Mutating a minibinder against Enterococcus NrdI

The target was NrdI, the class Ib ribonucleoside-diphosphate reductase assembly flavoprotein from Enterococcus: MNILYITISGNTRSFVTRMQAFAAEKHTENPKFPIIQLKEIHDNSLNEVETEPFFVVVPTYLEGGNGVDNGDQEILTEALREYIAFSDNASYCLGIIGSGNKNFGHQYCLTAKQYAEQFQVPFLADFELRGNQGEIQSIYENLVQRWEQHTNK

The starting design was a minibinder of 70 residues: GLRRLPRKLYKQLLRETLIEVDRLLFEEGVKITKQVIRDAATAVFRQHGVNPDKIVQPKAVLRVTPRQYL

Structure prediction before any mutation:
């Protein structure tokens, strides 16, 4: 399974690398459990053409607020959105995983939900900050289910 | 008077502030407060030759950052 992600302060990288390790352990126990291949996107990444299905993990950073809330404008993660929008890459996206903090309230994982709407793909899962082991396991299982549905078309 | 930083520089300083706050939380176990975030932002901005008291964006940095940790 291929995962594209952006990390700003390391939280997203921590989550996806730990989930990759969990996937490798599951694969060793039973080869039917897929491994995870990671691609980190950052501001200096060249937009490349994707030719295989992928999932997206995106953290939530918002601007444009008036002091009552953070606003609804994506900030810091735009390179990932631009990468997905490049060429036909969005047609290979199977869904979006979002991260944030529940203190966002109604804005929790807003960036991921905006990506899901823009690219017309499911918002599949969420986790807080770096994610705990339960989130890693449950999100991996959700991704495997989505991956099998796509592969068994 | 106050001025607005170029967007690219502002985003760079914001990213570096978030990295420092995250380091304080996860590597040093510091309880993250608004003052901790403000001090981290001040240090990062001054490291780049920017006086945070001379720009309009330091309050916006605090708003973006606190939702992640508070």
């Amino acid at each position: 399974m291929n995962i594209l992600y952006i990390t700003i302060s390391g939280n997203t990288r921590s989550f996806v690398t730990r989930m990759q390790a969990f996937a490798a352990e599951k694969h060793t126990e039973n080869p039917k459990f897929p491994i995870i291949q990671l691609k980190e996107i950052h501001d200096n990444s060249l937009n490349e053409v994707e030719t295989e299905p992928f999932f997206v993990v995106v953290p939530t950073y918002l601007e444009g607020g008036n002091g009552v809330d953070n606003g609804d404008q994506e900030i810091l993660t735009e390179a990932l959105r631009e990468y997905i929008a490049f060429s036909d890459n969005a047609s290979y996206c199977l869904g979006i995983i979002g991260s944030g903090n529940k203190n966002f309230g109604h804005q929790y994982c807003l960036t991921a939900k905006q990506y899901a709407e823009q690219f017309q793909v499911p918002f599949l899962a969420d986790f807080e900050l770096r994610g705990n082991q339960g989130e890693i396991q449950s999100i991996y299982e959700n991704l495997v289910q989505r991956w099998e549905q796509h592969t068994n078309k | 008077g106050l001025r607005r930083l170029p967007r690219k520089l502002y985003k760079q300083l914001l990213r570096e502030t978030l990295i420092e706050v995250d380091r304080l939380l996860f590597e040093e176990g510091v309880k993250i407060t608004k003052q901790v975030i403000r001090d981290a932002a001040t240090a990062v901005f001054r490291q780049h030759g920017v006086n945070p008291d001379k720009i309009v964006q330091p309050k916006a940095v605090l708003r973006v950052t606190p939702r992640q940790y508070l």

The site consisted mostly of target loops. Along binder helix 1, R7, K11, R15 and D22 formed salt bridges with the target, while L14, L18, I19 and F26 lay against target L76, Y61, S9 and L129, respectively. Helix 3 and the binder's tail reached target Y61, N103 and F104.

All structures and outcomes here were predicted by computer, and none was tested in an experiment. Each step mutated the running best, initially the starting design, and only improvements were carried forward.

1. Applied to the starting design, L14M and R15K were predicted to disfavor binding. In helix 1, L14 had rested on target L76, while R15 had lain against target I8 and paired with target D43. Methionine found no lasting partner, and lysine only grazed I8. The binder also moved, and its D22 lost the salt bridge to target R130. Both mutations preserved general chemical character, so side-chain shape may have mattered, but their effects could not be separated.

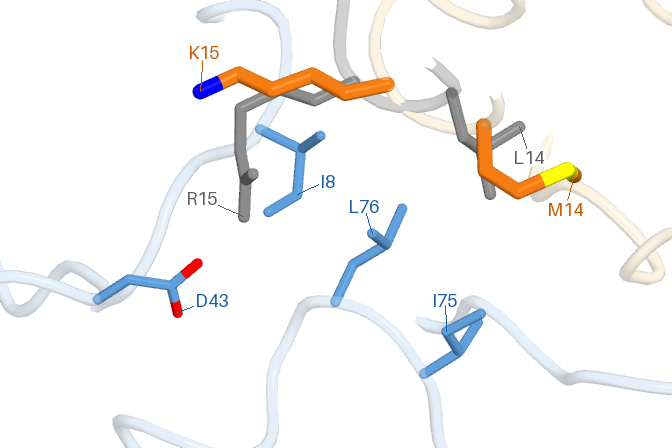
R15K and L14M near target I8, D43, I75 and L76, with old side chains in gray, new ones in orange and target residues in blue. Each close-up shows one of several predicted models, with close polar atoms joined by dashes; the text follows the consensus of the predictions, so the two can differ.

2. Predicted affinity after F26S stood below that of the running best. The F26 ring, farther along helix 1, had leaned on target L129 and R130. With serine, the binder could not be placed reliably. A small polar group probably could not replace a broad face suited to leucine and the long arginine side chain.

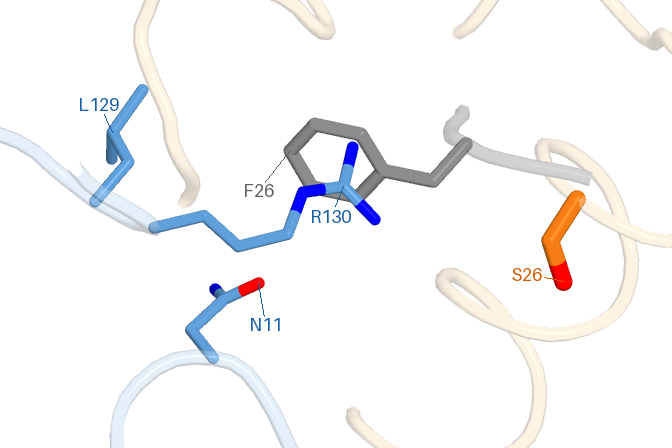
F26S beside target N11, L129 and R130.

3. Computed affinity following R15H and F26L turned out far lower. These mutations removed the arginine that paired with target D43 and the ring that covered target L129 and R130. No dependable complex emerged, so the new contacts were unknown, as was each mutation's share of the loss.

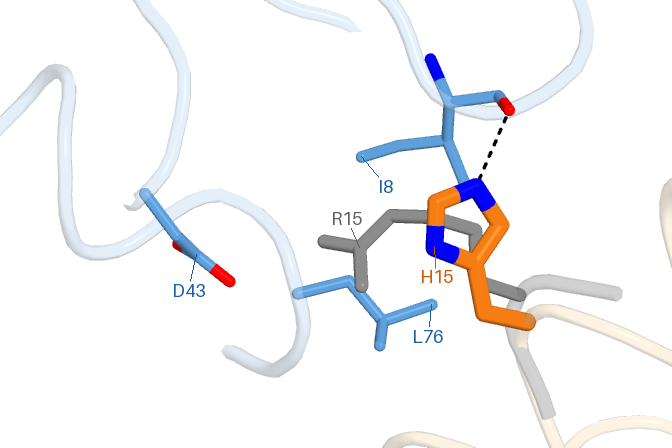
R15H beside target I8, D43 and L76.

4. The binder carrying F26A was predicted to underperform the running best, and its placement was again uncertain. Alanine is nonpolar, so serine's polarity was unlikely to be the whole explanation in step 2. Losing the large ring against target L129 and R130 was the more plausible common cause.

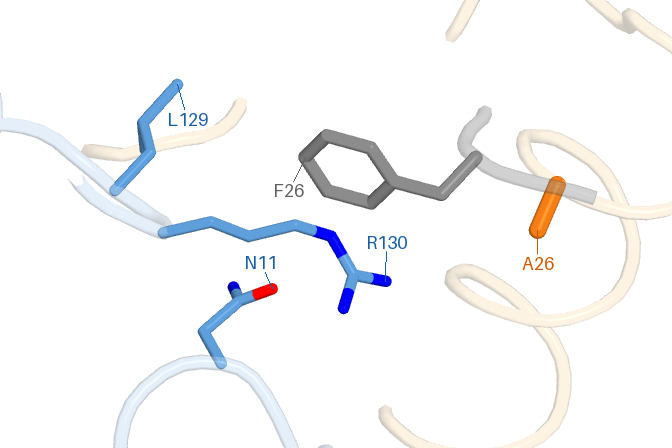
F26A beside target N11, L129 and R130.

5. Applied to the running best, F45Y favored binding in the prediction and was carried forward. Neither ring at this helix 2 position made lasting contact with the target. Elsewhere, binder D22 gained a hydrogen bond to target S9, while binder R7 and V64 let go of target E78 and Y61, respectively. The added hydroxyl may have acted through the binder's own fold, but the contacts offered no clear explanation.

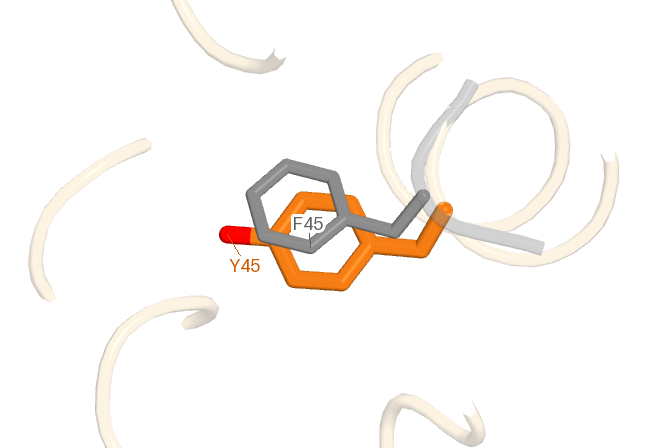
F45Y, with no target residue close enough to be drawn.

6. Modelled affinity after Y10W and R15H stood below that of the running best. At position 10 in helix 1, tryptophan only brushed target I75, as tyrosine had. H15 stayed against target I8 and hydrogen-bonded to its backbone, but gave up the salt bridge to target D43. Binder I19 also left target S9. The larger ring added no evident packing, though neither mutation could be blamed alone.

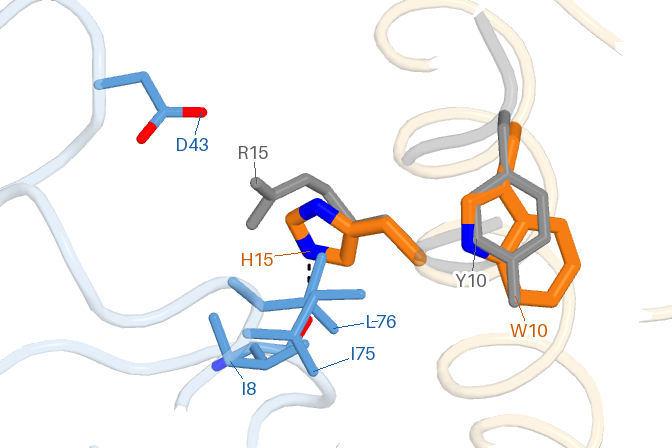
R15H and Y10W near target I8, D43, I75 and L76.

7. Predicted affinity following L70S turned out about the same, so the mutation was not kept. The terminal leucine had hydrogen-bonded to target N103 through its backbone, whereas serine made no persistent contact. The binder settled differently, with its R63 meeting target F104 in place of its R67, and the salt bridge from binder D22 to target R130 opened. This end of the interface seemed able to rearrange at little cost.

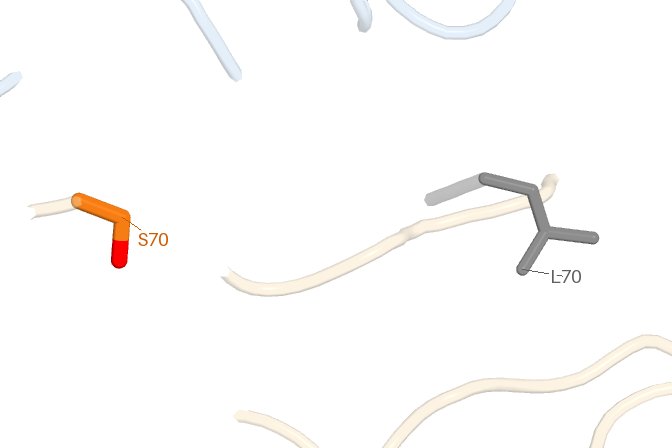
L70S, with the old binder laid onto the new pose and no target residue close enough to be drawn.

8. The binder carrying R7A was expected to bind less well than the running best. R7, early in helix 1, had formed a salt bridge with target E63. Alanine no longer engaged the target, and binder K11 slipped off target I75. A long, positive side chain probably helped secure this end of the helix beside the acidic E63 and E78 of the target.

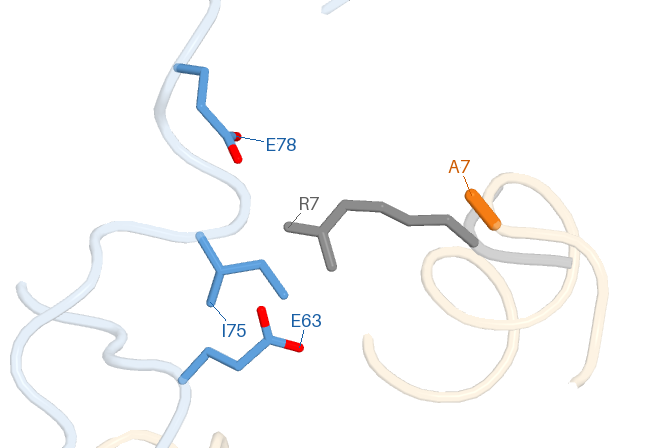
R7A beside target E63, I75 and E78.

9. Applied to the running best, R15L was predicted to disfavor binding strongly, and no trustworthy arrangement of the complex was found. Arginine had offered both a hydrocarbon stretch for target I8 and a charged tip for target D43. Leucine is shorter and has no polar group, which suggested that hydrophobic contact alone was insufficient here.

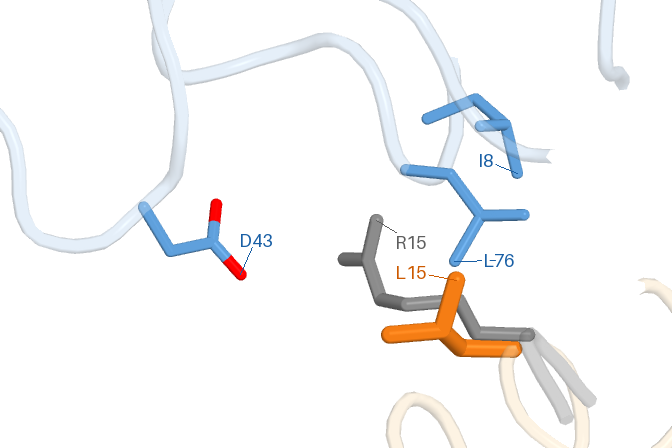
R15L beside target I8, D43 and L76.

10. Computed affinity after D22Q stood below that of the running best. From helix 1, aspartate had hydrogen-bonded to target S9 and N11 and paired with target R130. Glutamine bonded to S9, including its backbone, but engaged neither N11 nor R130. Binder V64 regained target Y61. The longer, neutral side chain may have fitted this polar cluster less well.

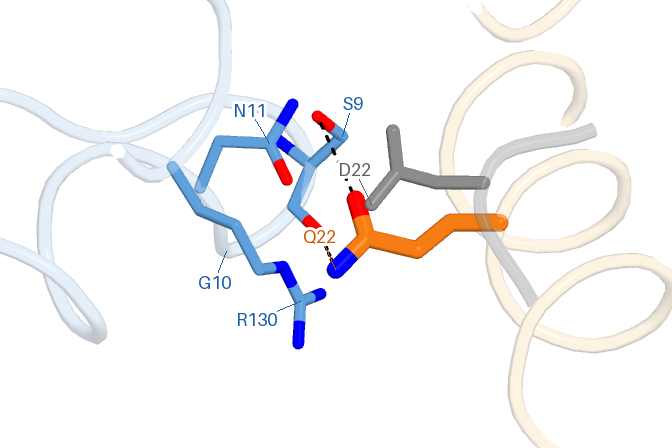
D22Q beside target S9, G10, N11 and R130.

11. Modelled affinity following D22F turned out lower. The ring lay against target S9 and L129 but could not reproduce aspartate's hydrogen bonds or salt bridge. The binder repositioned, gaining contacts such as its P66 with target L129 and losing others, including its R67 with target F104. As with glutamine, a larger residue had lost the link to target N11, a possible shared cause.

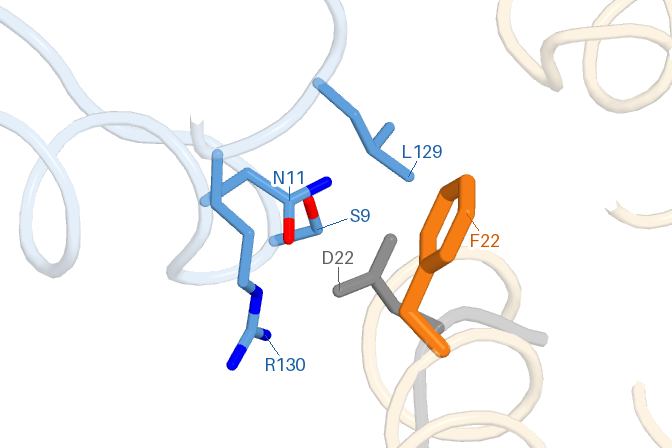
D22F beside target S9, N11, L129 and R130.

12. The binder carrying R67L roughly matched the running best in predicted binding and was not kept. In helix 3, arginine had touched target F104 and hydrogen-bonded to the backbone of target N103. Leucine retained only the contact with F104, suggesting that a nonpolar surface against that ring was adequate.

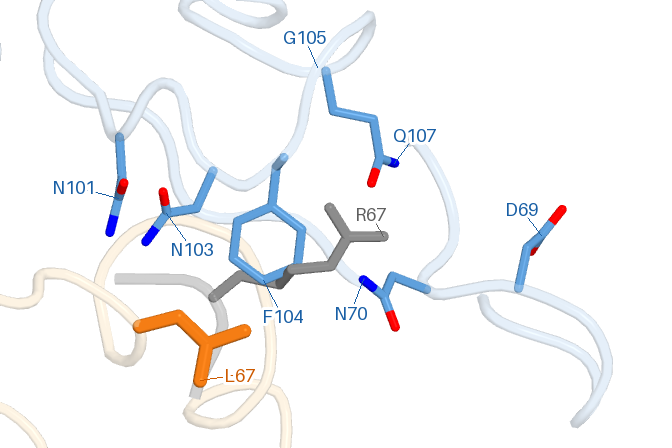
R67L near target N70, N101, N103, F104 and Q107.

13. Applied together, D22N and P66R were predicted to favor binding strongly, and both were carried forward. Asparagine, close to aspartate in size, kept the hydrogen bond to target N11 and bonded to the backbone of target S9. The salt bridge to target R130 was gone, so it was evidently dispensable in this design. Binder I19 also left target S9. Position 66 had no stable target partner before or after, although replacing proline could have steadied helix 3. Neither mutation was tried alone, so the gain belonged to the pair.

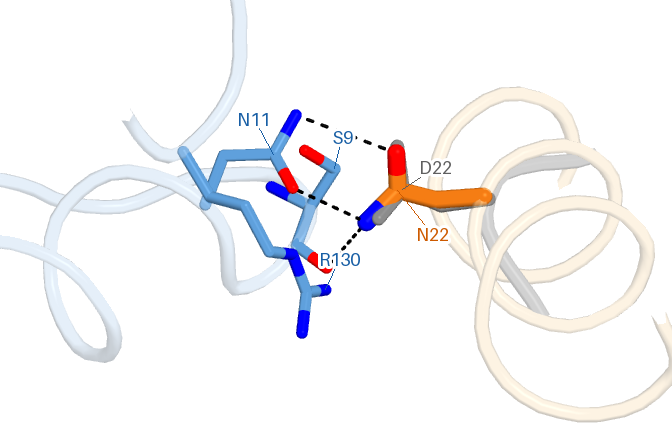
D22N beside target S9, N11 and R130.

14. Predicted affinity after Y10L and L70M stood about level with that of the running best, which was retained. Leucine lost the contact that Y10 now made with target I75. Methionine preserved the backbone hydrogen bond to target N103, an interaction that uses no side-chain atoms. Both positions appeared tolerant, although opposing effects could have cancelled.

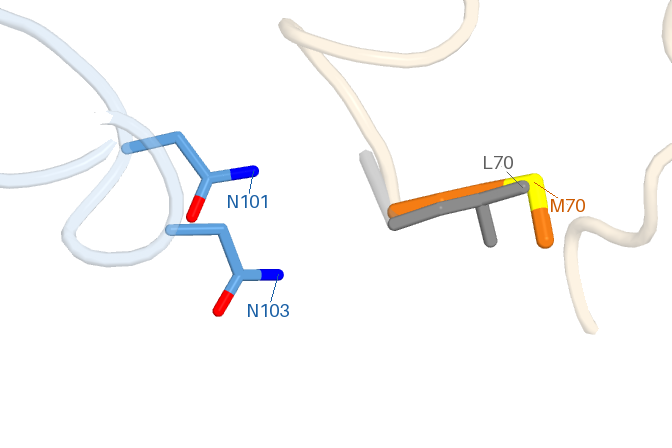
L70M beside target N101 and N103.

15. Computed affinity following R7E and L14W turned out far lower. Glutamate lost the salt bridge to target E63 and brought negative charge toward an acidic patch. Tryptophan lay against target I75 and L76, as leucine had, while binder Y10 and R67 lost target I75 and N70, respectively. Charge repulsion would agree with step 8, but crowding by tryptophan could also have contributed.

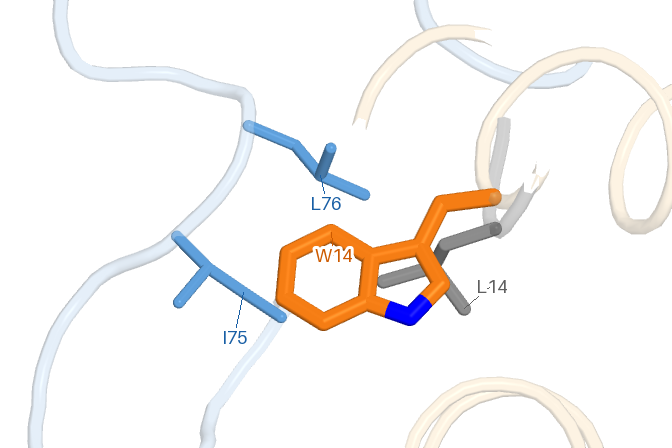
L14W beside target I75 and L76.

16. The binder carrying R15H, this time alone, was predicted to bind about as well as the running best and was not kept. Histidine again stayed against target I8, trading the salt bridge to target D43 for a hydrogen bond to the I8 backbone. That bond, unavailable to a leucine side chain, may have compensated. The losses in steps 3 and 6 might therefore have come from the accompanying mutations, although the binder had changed since then.

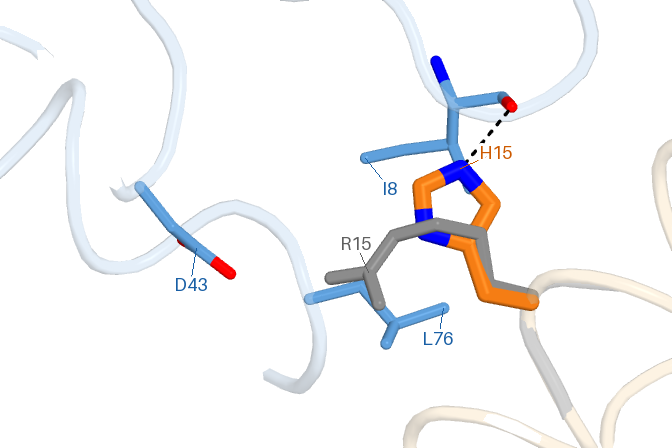
R15H beside target I8, D43 and L76.

17. Applied to the running best, P58F was predicted to favor binding and was carried forward. Neither residue at this helix 3 position held a contact with the target, and the interface contacts did not explain the gain. Phenylalanine might have improved the helix or the binder's internal packing.

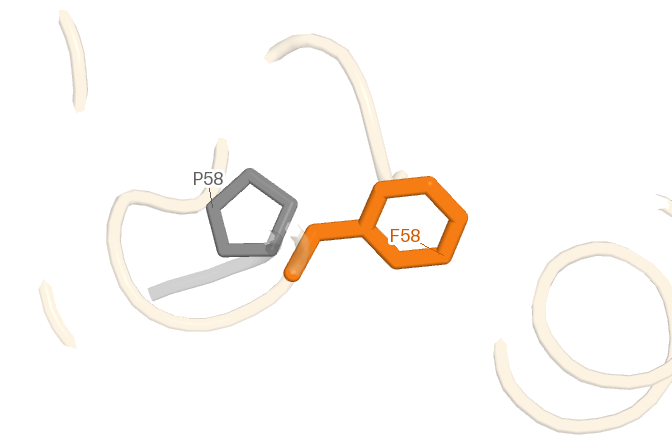
P58F, with no target residue close enough to be drawn.

18. Modelled affinity after T42V stood about level with that of the running best, so threonine stayed. The mutation replaced a hydroxyl with a methyl group in helix 2, without either residue engaging the target. Binder V64 gained contact with target Y61, and binder L70 lost its backbone bond to target N103, with no evident net effect.

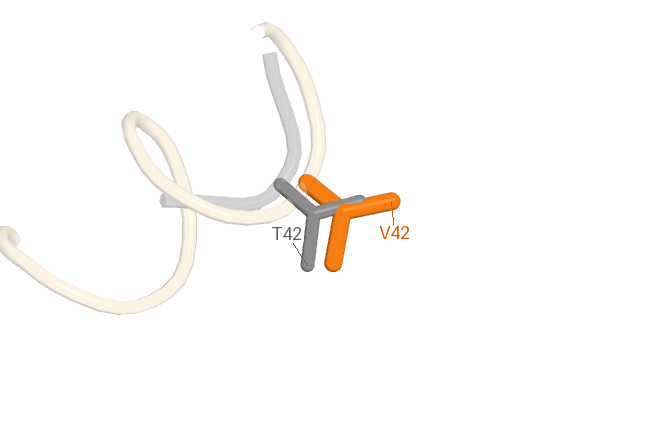
T42V, with no target residue close enough to be drawn.

19. Predicted affinity following K34P turned out essentially unchanged, and the mutation was not kept. This helix 2 position made no sustained target contact with either residue, though binder V64 again met target Y61. Proline often disrupts helices but was apparently accommodated here.

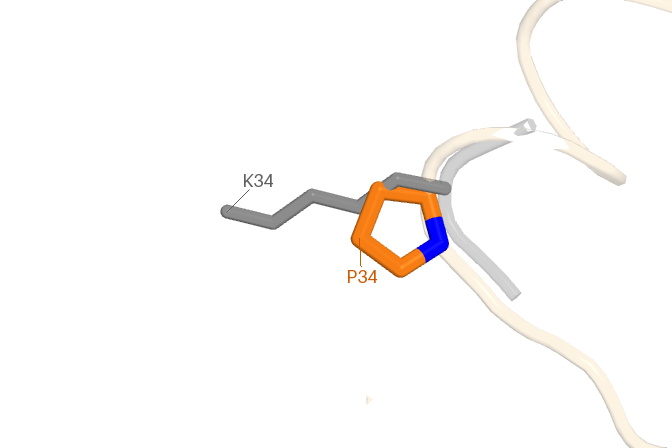
K34P, with no target residue close enough to be drawn.

The best design overall came from step 17 and carried D22N, F45Y, P58F and P66R. It had a confidently modelled interface and was predicted to bind far better than the start: GLRRLPRKLYKQLLRETLIEVNRLLFEEGVKITKQVIRDAATAVYRQHGVNPDKIVQFKAVLRVTRRQYL

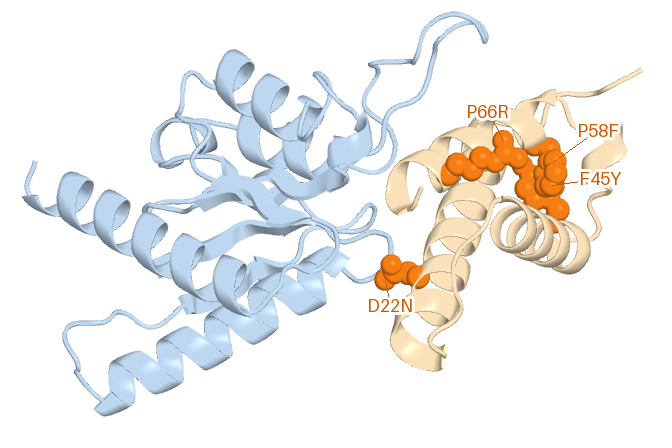
The final complex, with the target in pale blue, the binder in pale orange and side chains that differ from the start as orange spheres.

Against this target, the predictions favored an interface carried by binder helix 1. They favored a positive side chain at position 7 for target E63, and a large aromatic one at 26 for target L129 and R130. Position 15 did best with arginine or, in the later design, histidine, each combining contact with target I8 and a polar bond. Position 22 suited a short polar residue reaching target S9 and N11. The best design also kept binder K11 against target E78, L14 on target L76 and L18 on target Y61, though none was tested in isolation.

Binder positions 67 and 70 were more forgiving, and the favored design included Y45, F58 and, alongside N22, R66, none of which directly engaged the target. The predictions argued against removing the positive charge at 7, shrinking the residue at 26, placing leucine at 15, or putting a longer or bulkier side chain at 22.